The target is a TerB family tellurite resistance protein from Rhodocyclales.

Target sequence: MRSYPDDSTEAVARVVSLAMLVDGGLDPAETALVARSGMIEQLGLSPDGFDRVVQDFCHDLLQCSAHWSAGRLSLSPEVVEQLLGEIHQPAQRVRLLRTMLEIVAADGRVTQAEAALLSHAMRRWGDDLEH

Starting minibinder sequence: SEIEEFIRRMINLAGLKFEEEEEEEEGELSENLRRVIAAVVAEQFGLDEEKREEIEELIRELLRRR

The two are predicted to dock like this:
């Protein structure tokens, strides 16, 4: 799993990609919803930049062994912590948490994997939501 | 309580509004956000599915608080 500069556009895009992939891969419906909503642009990401980050993330995940069992993405807490740990600015954390919520809410169902991801992010960044 | 405080944080994060008058969440997305909040609360505090329904009701109460 490669490292990005702290608070970089790539680090932010990778967390967005994580939220999309946790529900069982890049579903065309979720990808289309994210593209139509403009949420990627609200985070300051270009469409081409986002696509590149997603491709690199998928490549890195394949290098991390059999976390793709049965067509489902399963990440260790250590990998999730690495991705979240690259985001330090409180305003960016809040914006990213909101984006992740919107992605997870988009299809009307919430899996345990998605709830666990958001729970992890709230544990890591929740104090930054308050003074 | 700790659970109520966590719910309030998630409500504020989702951009849900509090008004002096009771306000209903409208649209499918607002409903989905409440479901997401309830699921995350249940995961955070190790709650089962029956308690998830209670959390959804608590979320509605907190939105109507005022």
């Amino acid at each position: 799993m490669r490292s990005y500069p702290d608070d970089s556009t790539e680090a932010v895009a990778r967390v967005v990609s994580l939220a999309m992939l946790v529900d069982g891969g890049l579903d065309p419906a979720e990808t289309a919803l994210v593209a139509r909503s403009g949420m990627i642009e609200q985070l300051g990401l270009s469409p081409d930049g986002f696509d590149r980050v997603v491709q690199d993330f998928c490549h890195d995940l394949l290098q991390c062994s059999a976390h793709w069992s049965a067509g489902r993405l399963s990440l260790s807490p250590e990998v999730v912590e690495q991705l979240l740990g690259e985001i330090h600015q409180p305003a960016q954390r809040v914006r990213l948490l909101r984006t992740m919520l919107e992605i997870v809410a988009a299809d009307g169902r919430v899996t345990q994997a998605e709830a666990a991801l958001l729970s992890h992010a709230m544990r890591r960044w929740g104090d930054d939501l308050e003074h | 309580s700790e659970i109520e405080e966590f719910i309030r944080r998630m409500i504020n994060l989702a951009g849900l509004k509090f008004e002096e008058e009771e306000e209903e969440e409208e649209g499918e997305l607002s409903e989905n956000l409440r479901r997401v909040i309830a699921a995350v609360v249940a995961e955070q505090f190790g709650l089962d599915e029956e308690k998830r329904e209670e959390i959804e009701e608590l979320i509605r109460e907190l939105l109507r608080r005022r």

Every structure and outcome here was predicted by computer, and none was measured in a laboratory.

## Round 1

The starting binder received R9L, L13A and V36F. On its first helix, Arg9 had only grazed the target, while Leu13 lay against target Leu97, Arg98 and Leu101. On its second, Val36 touched target Leu101, Val104, Ala105 and Val110.

The trio was a large loss for predicted binding, and no reliable complex emerged. Alanine may have left a cavity, while phenylalanine may have overfilled the space around valine.

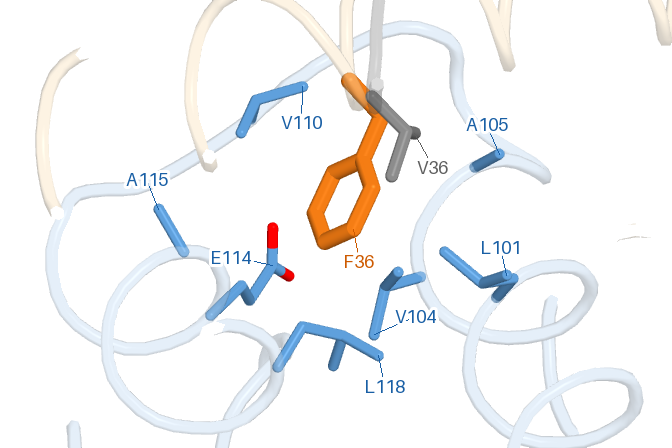
V36F near target Leu101, Val104 and Val110, with the old side chain gray, the new one orange and target residues blue. Here and below, any dashes link polar atoms that lie close in one sampled model; the text counts only contacts that most of the models share.

## Round 2

L13G, N32W and V40T came next. Besides Leu13, these replaced Asn32, which hydrogen-bonded to the backbone of target Ala105, and Val40, which contacted target Leu118 and Ser119.

This variant was predicted to be a much weaker binder than its parent, with no dependable placement. Glycine removes a side chain and destabilizes helices, and threonine brings a hydroxyl into a largely nonpolar contact, so either could have contributed.

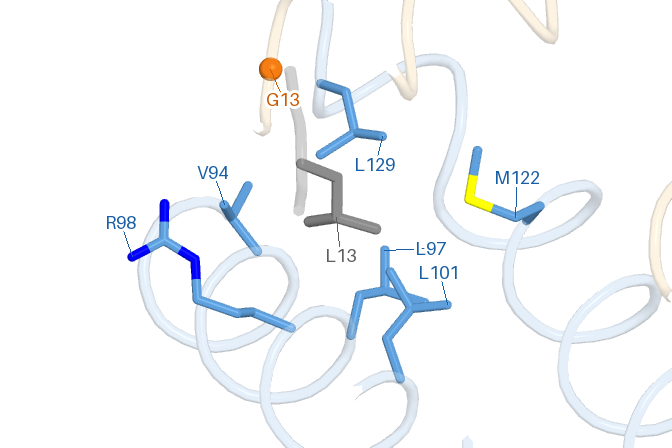
L13G overlaid on the parent's pose, near target Leu97, Arg98 and Leu101.

## Round 3

L13M and N32M were combined with E43W. Binder Glu43 had rested on target Ala115, Ala116 and Ser119.

The variant showed sharply reduced binding in the prediction, and its position was uncertain. Methionine at 32 could not replicate asparagine's side-chain hydrogen bonding, and tryptophan may have been too bulky at 43.

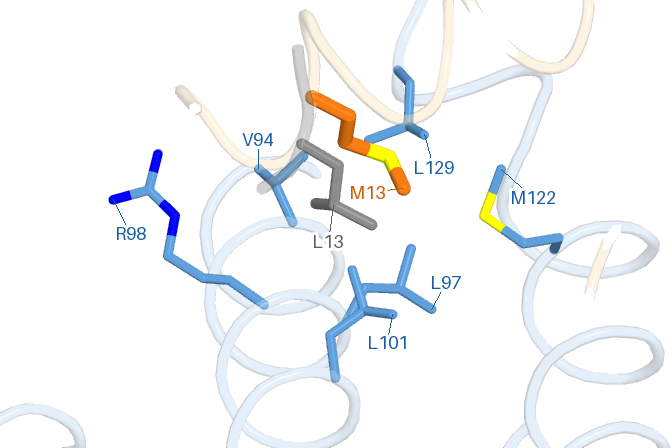
L13M overlaid on the parent's pose, beside target Leu97, Leu101 and Met122.

## Round 4

L13I was joined by L33H and Q44E. Binder Leu33 had touched target Leu101 and Ala105, and Gln44 had hydrogen-bonded to target Ser119 and Arg123.

Computed affinity stayed about level with the parent, which was retained. Ile13 gave up target Leu101 and a backbone hydrogen bond to Arg98, but reached Met122 and Leu129. His33 traded its packing for a hydrogen bond to target Glu102, and Glu44 formed a salt bridge with target Arg123. Gains and losses plausibly cancelled.

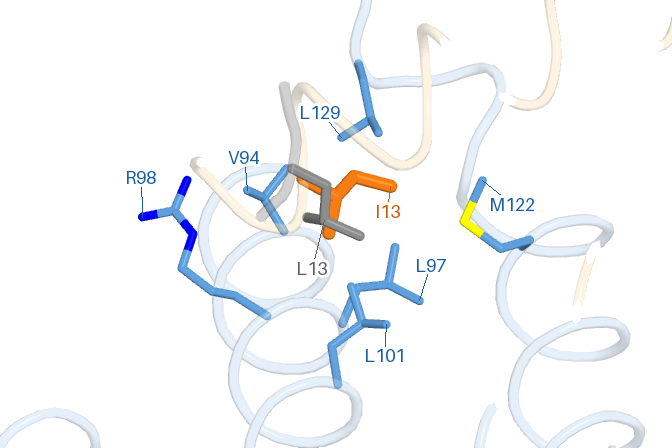
L13I among target Leu97, Arg98, Met122 and Leu129.

## Round 5

This round tried E5S, L13M and V36K. Binder Glu5 had no steady contact, whereas Leu13 and Val36 both touched target Leu101.

Set against the parent, the variant was a weaker binder in the model. The binder shifted, with Met13 moving to target Met122, Trp125 and Gly126, and Lys36 pairing with target Glu102. Binder Asn32 lost its hydrogen bond. The salt bridge apparently could not repay the loss of valine's fit against target Val104 and Val110.

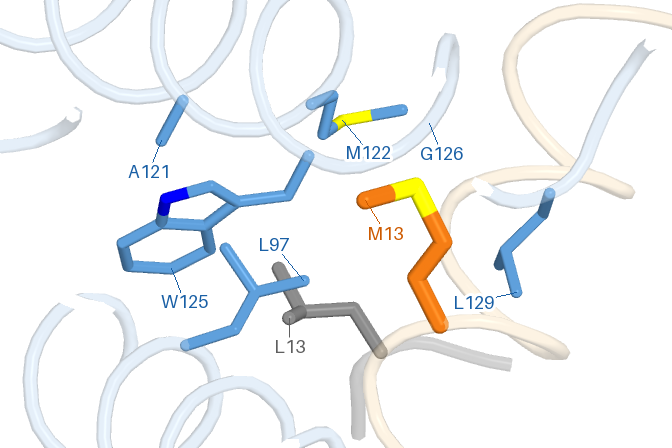
L13M near target Met122, Trp125 and Gly126, with the old binder overlaid on the new pose.

## Round 6

The mutations were M10L, E43N and Q44N. Binder Met10 had touched target Met122, while Glu43 and Gln44 both met target Ser119.

Together they left predicted binding essentially as it was, and the parent stayed. Leu10 still contacted target Met122, both asparagines hydrogen-bonded to Ser119, and Asn44 kept the bond to Arg123. Shorter polar side chains seemed adequate at this end of the helix.

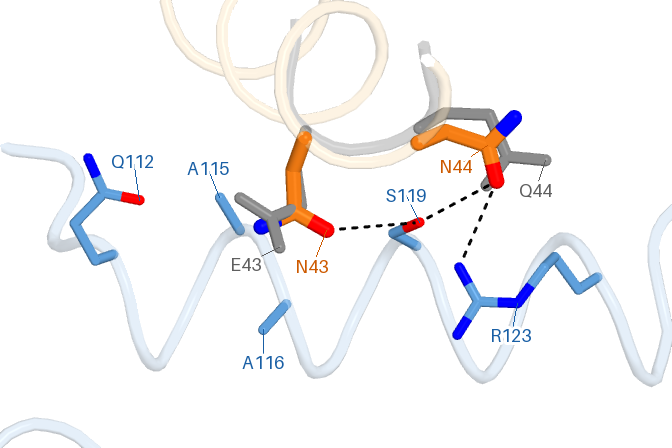
E43N and Q44N facing target Ala115, Ala116, Ser119 and Arg123.

## Round 7

M10I, L29M and N32T changed the binder's Met10, beside target Met122, and Leu29 and Asn32, both near target Ala105, which Leu29 only brushed.

The set was a loss for modelled binding. Ile10 kept its contact, but Met29 made no steady one, and Thr32 lacked the backbone hydrogen bond. Binder Leu33 and Val36 also lost target Leu101, suggesting that the second helix sat less snugly.

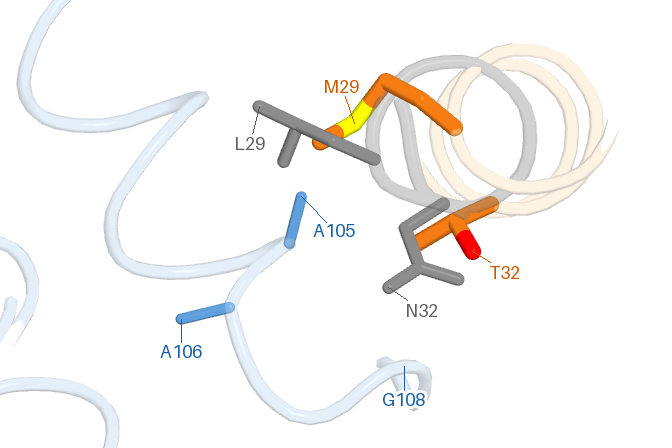
N32T and L29M near target Ala105, Ala106 and Gly108.

## Round 8

N32K, V36E and E43R all fell on the binder's second helix, where the old residues touched target Ala105, Val110 and Ala115, among others.

The variant was expected to bind far more weakly than the parent, and no credible arrangement was found. Glu36 was a likely culprit, since burying a carboxylate among nonpolar side chains strips away its water without supplying a partner.

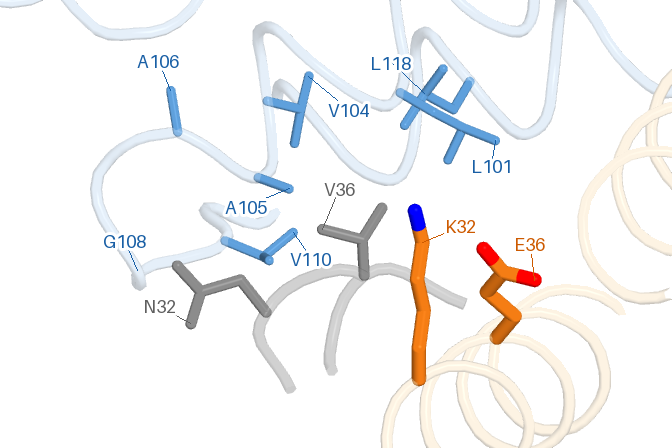
V36E and N32K overlaid on the parent's pose, near target Val104, Ala105 and Val110.

## Round 9

R9I and L13I were tried with E49I. Binder Arg9 had skimmed target Met122, Gly126 and Asp127, Leu13 lay on target Leu97, Arg98 and Leu101, and Glu49, on the third helix, had no steady contact.

The variant showed improved predicted binding and became the parent, carrying all three mutations forward. Ile9 met target Leu129 and Glu130, and Ile13 added Met122 and Leu129 to its old neighbors, although Val36 lost Leu101. Ile49 stayed off the interface. Broader hydrophobic coverage probably helped, but L13I had also appeared in the neutral round 4 and could not be credited alone.

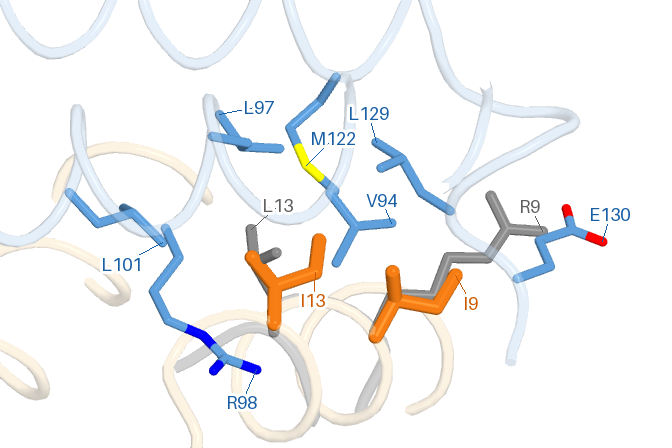
L13I and R9I beside target Leu97, Met122, Leu129 and Glu130.

## Round 10

The new parent received I9W, A14L and L33Q. Its Ile9 touched target Leu129 and Glu130, Ala14 grazed target Arg98 and Leu101, and Leu33 lay on target Leu101 and Ala105.

Computed affinity sank far below the parent's. Leu14 reached target Leu101, but Trp9 exchanged Leu129 for Met122, and Gln33 hardly met the target. The packing lost at binder positions 9 and 33 probably outweighed the additions.

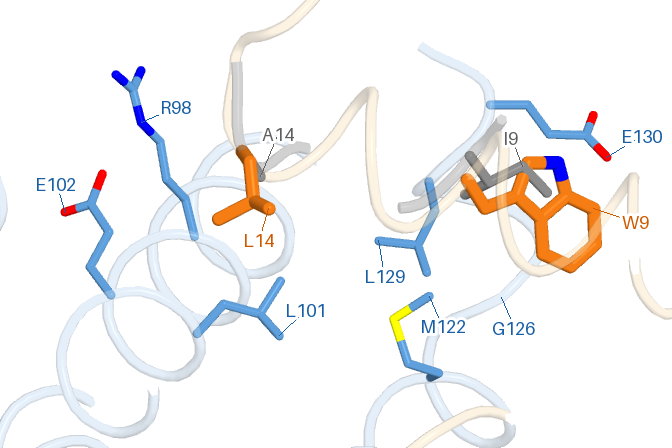
I9W and A14L near target Leu101, Met122, Leu129 and Glu130.

## Round 11

G15I, R35F and Q44E followed. Binder Gly15, in a loop, had brushed target Arg98. Arg35 hydrogen-bonded to the backbone of target Gly108, and Gln44 to target Ser119 and Arg123.

Against the parent, this was predicted to be a weaker binder. Ile15 made no steady contact, Phe35 swapped the hydrogen bond for packing on target Val110, and Glu44 again paired with Arg123. Binder Leu16 and Phe18 gained contacts with target Arg98. Since Q44E had been tolerated in round 4, the lost backbone bond or altered loop seemed likelier causes.

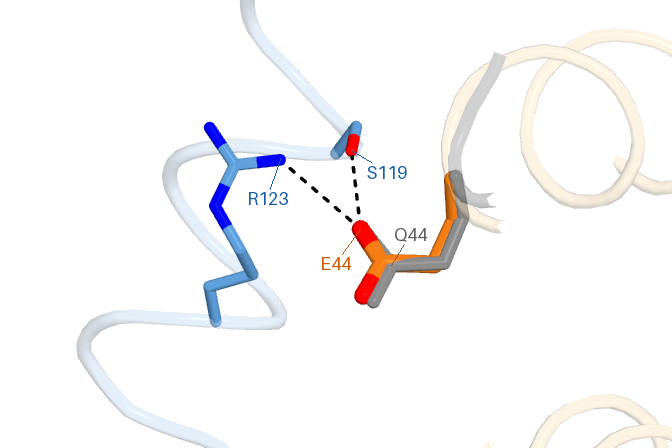
Q44E facing target Ser119 and Arg123.

## Round 12

F6A, I13Q and E43R replaced binder Phe6, on target Met122; Ile13, amid the hydrophobic patch around target Leu97; and Glu43, on target Ala115 and Ala116.

They greatly weakened modelled binding and left no trustworthy structure of the complex. Removing the aromatic ring and making position 13 polar probably undermined the first helix's nonpolar face.

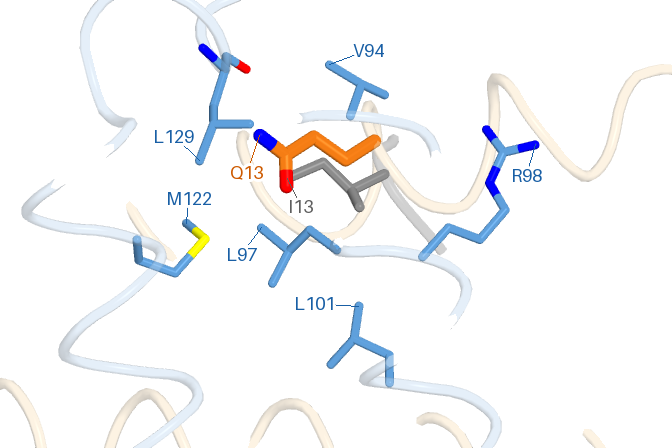
I13Q overlaid on the parent's pose, among target Leu97, Leu101, Met122 and Leu129.

## Round 13

This round made F6Y, N32R and E43H. Binder Phe6 touched target Met122, Asn32 bonded to the backbone of target Ala105, and Glu43 sat on target Ala115 and Ala116.

The combination was a gain for predicted binding, and all three passed into the next parent. Tyr6 and His43 preserved the old packing, while Arg32 hydrogen-bonded to the backbone of target Ala106. Arginine's long reach and multiple donors may suit the exposed carbonyls where this target helix ends, though the contacts changed too little to explain the gain fully.

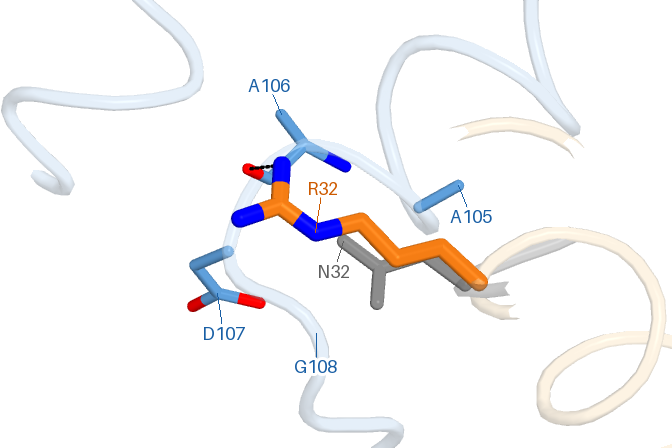
N32R beside target Ala105, Ala106 and Gly108.

## Round 14

Y6L, L33E and Q44L altered the binder's Tyr6 on target Met122, Leu33 on target Leu101 and Ala105, and Gln44, bonded to target Ser119 and Arg123.

The variant was computed to be a much weaker binder than its parent and could not be placed reliably. Glu33 would put a negative charge near target Glu102, and Leu44 offered no side-chain hydrogen bonds, both plausible penalties.

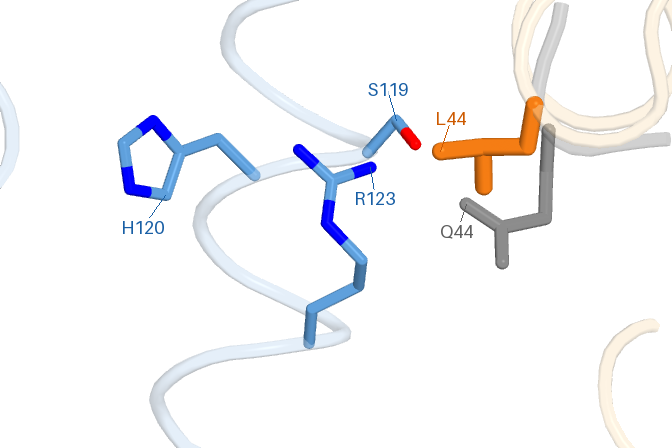
Q44L overlaid on the parent's pose, near target Ser119 and Arg123.

## Round 15

E2P, I9E and A14L came next. Binder Glu2 had no steady contact, Ile9 touched target Met122, Leu129 and Glu130, and Ala14 lay just at the edge of target Leu101.

The variant showed greatly reduced predicted binding. Pro2 stayed off the target, and Leu14 contacted target Leu101 while binder Leu33 lost it. Glu9 sat close to target Glu130, making charge repulsion a likely cause.

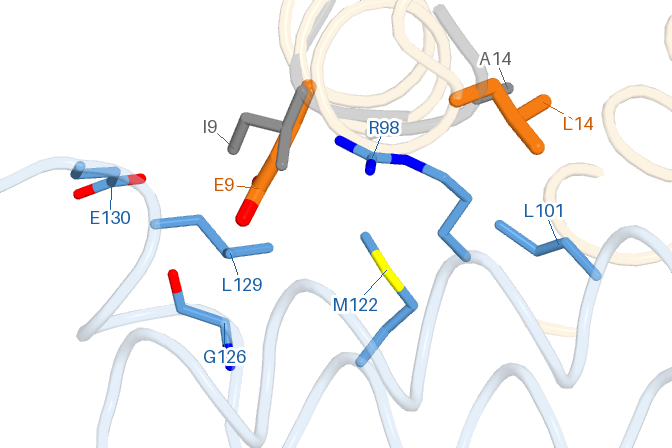
I9E and A14L near target Leu101, Leu129 and Glu130.

## Round 16

Y6Q, N12L and R32Y replaced binder Tyr6, on target Met122, along with Asn12 and Arg32, which bonded to the backbones of target His131 and Ala106, respectively.

Modelled affinity fell well below the parent's. Gln6 scarcely reached target Met122, Leu12 lost contact, and Tyr32 lay on target Ala105, Asp107 and Gly108 without a hydrogen bond. Binder Gln44 lost its bonds too. Extra packing by Ile13 apparently could not offset these losses.

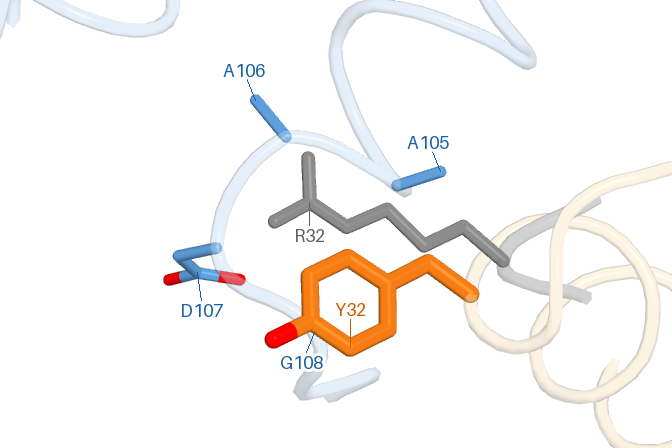
R32Y against target Ala105, Asp107 and Gly108.

## Round 17

A14L was combined with E22M and L29R. Binder Ala14 had grazed target Arg98 and Leu101, and neither Glu22, in a loop, nor Leu29 made steady contact.

Set against the parent, the variant was predicted to be a stronger binder, and it took over with all three mutations. Leu14 and Met10 both reached target Leu101, and Arg29 formed a salt bridge with target Glu102. Met22 stayed off the interface, and Gln44 lost its bond to target Ser119. Fuller packing and complementary charge probably helped, which suggested that A14L's companions had caused the losses in rounds 10 and 15.

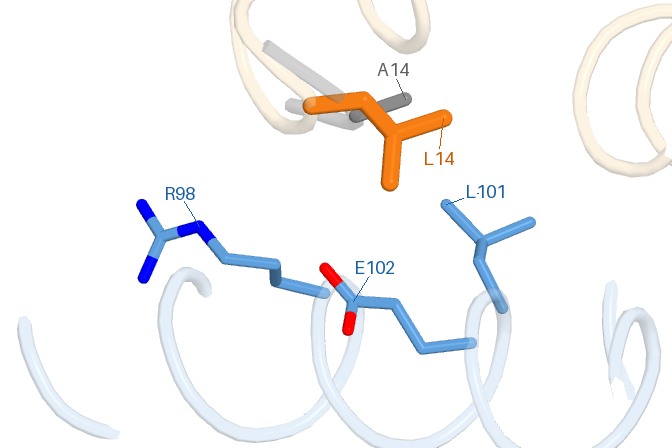
A14L beside target Arg98, Leu101 and Glu102.

## Round 18

I9R, L14W and R35T changed binder Ile9, on target Met122, Leu129 and Glu130; Leu14, on target Leu101; and Arg35, bonded to target Gly108.

The mutations markedly weakened predicted binding. Arg9 paired with target Glu130 but abandoned its hydrophobic neighbors, and Thr35 lost the backbone bond. Trp14 spread across target Leu97, Leu101, Leu118 and Met122, perhaps crowding binder Met10 and Ile13, which lost contacts. Once again, a new salt bridge did not seem to replace lost packing.

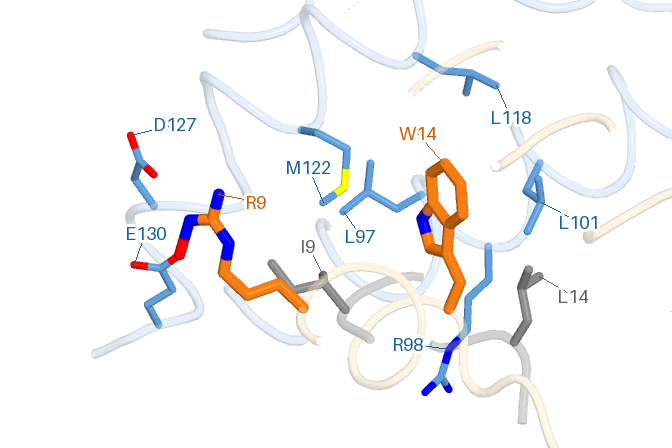
L14W and I9R near target Leu97, Leu101, Met122 and Glu130.

## Round 19

Y6E, M10E and A39K were tried together. Binder Tyr6 and Met10 shared target Met122, Met10 also touched target Leu101, and Ala39 faced target Val110.

The trio was a large loss for computed binding, with no convincing complex. Each mutation placed a charge against a nonpolar surface, probably at a heavy cost in desolvation.

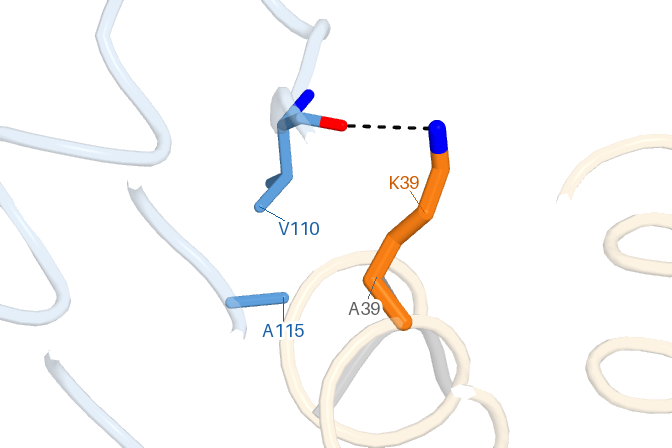
A39K near target Val110 and Ala115.

## The final design

The round 17 variant was the best overall, predicted to bind far better than the start and with a confidently modelled interface. It carried F6Y, R9I, L13I, A14L, E22M, L29R, N32R, E43H and E49I.

Final sequence: SEIEEYIRIMINILGLKFEEEMEEEEGERSERLRRVIAAVVAHQFGLDIEKREEIEELIRELLRRR

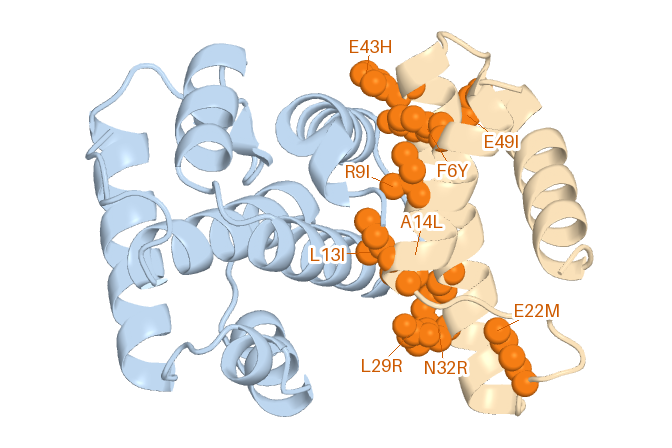
The final complex, with the target pale blue, the binder pale orange and the side chains that differ from the start as orange spheres.

Because mutations always came in groups, individual preferences remained inferences. On the binder's first helix, the predictions favored an aromatic residue at 6 against target Met122, isoleucine at 9 and 13 toward target Leu129 and Leu97, and methionine at 10 and leucine at 14 against target Leu101. On the second, they favored leucine at 33, valine at 36 and 40, and alanine at 39, covering the target from Leu101 through Val110 to Leu118.

Around that core, the predictions favored arginine at binder position 29 for target Glu102, and at 32 and 35 for the target backbone from Ala105 to Gly108. Histidine or asparagine suited position 43, and a polar partner for target Arg123 suited 44. They disfavored charges in the hydrophobic core, tiny or polar residues at 13, tryptophan at 9 or 14, acidic residues near target Glu102 or Glu130, and salt bridges gained at the expense of packing.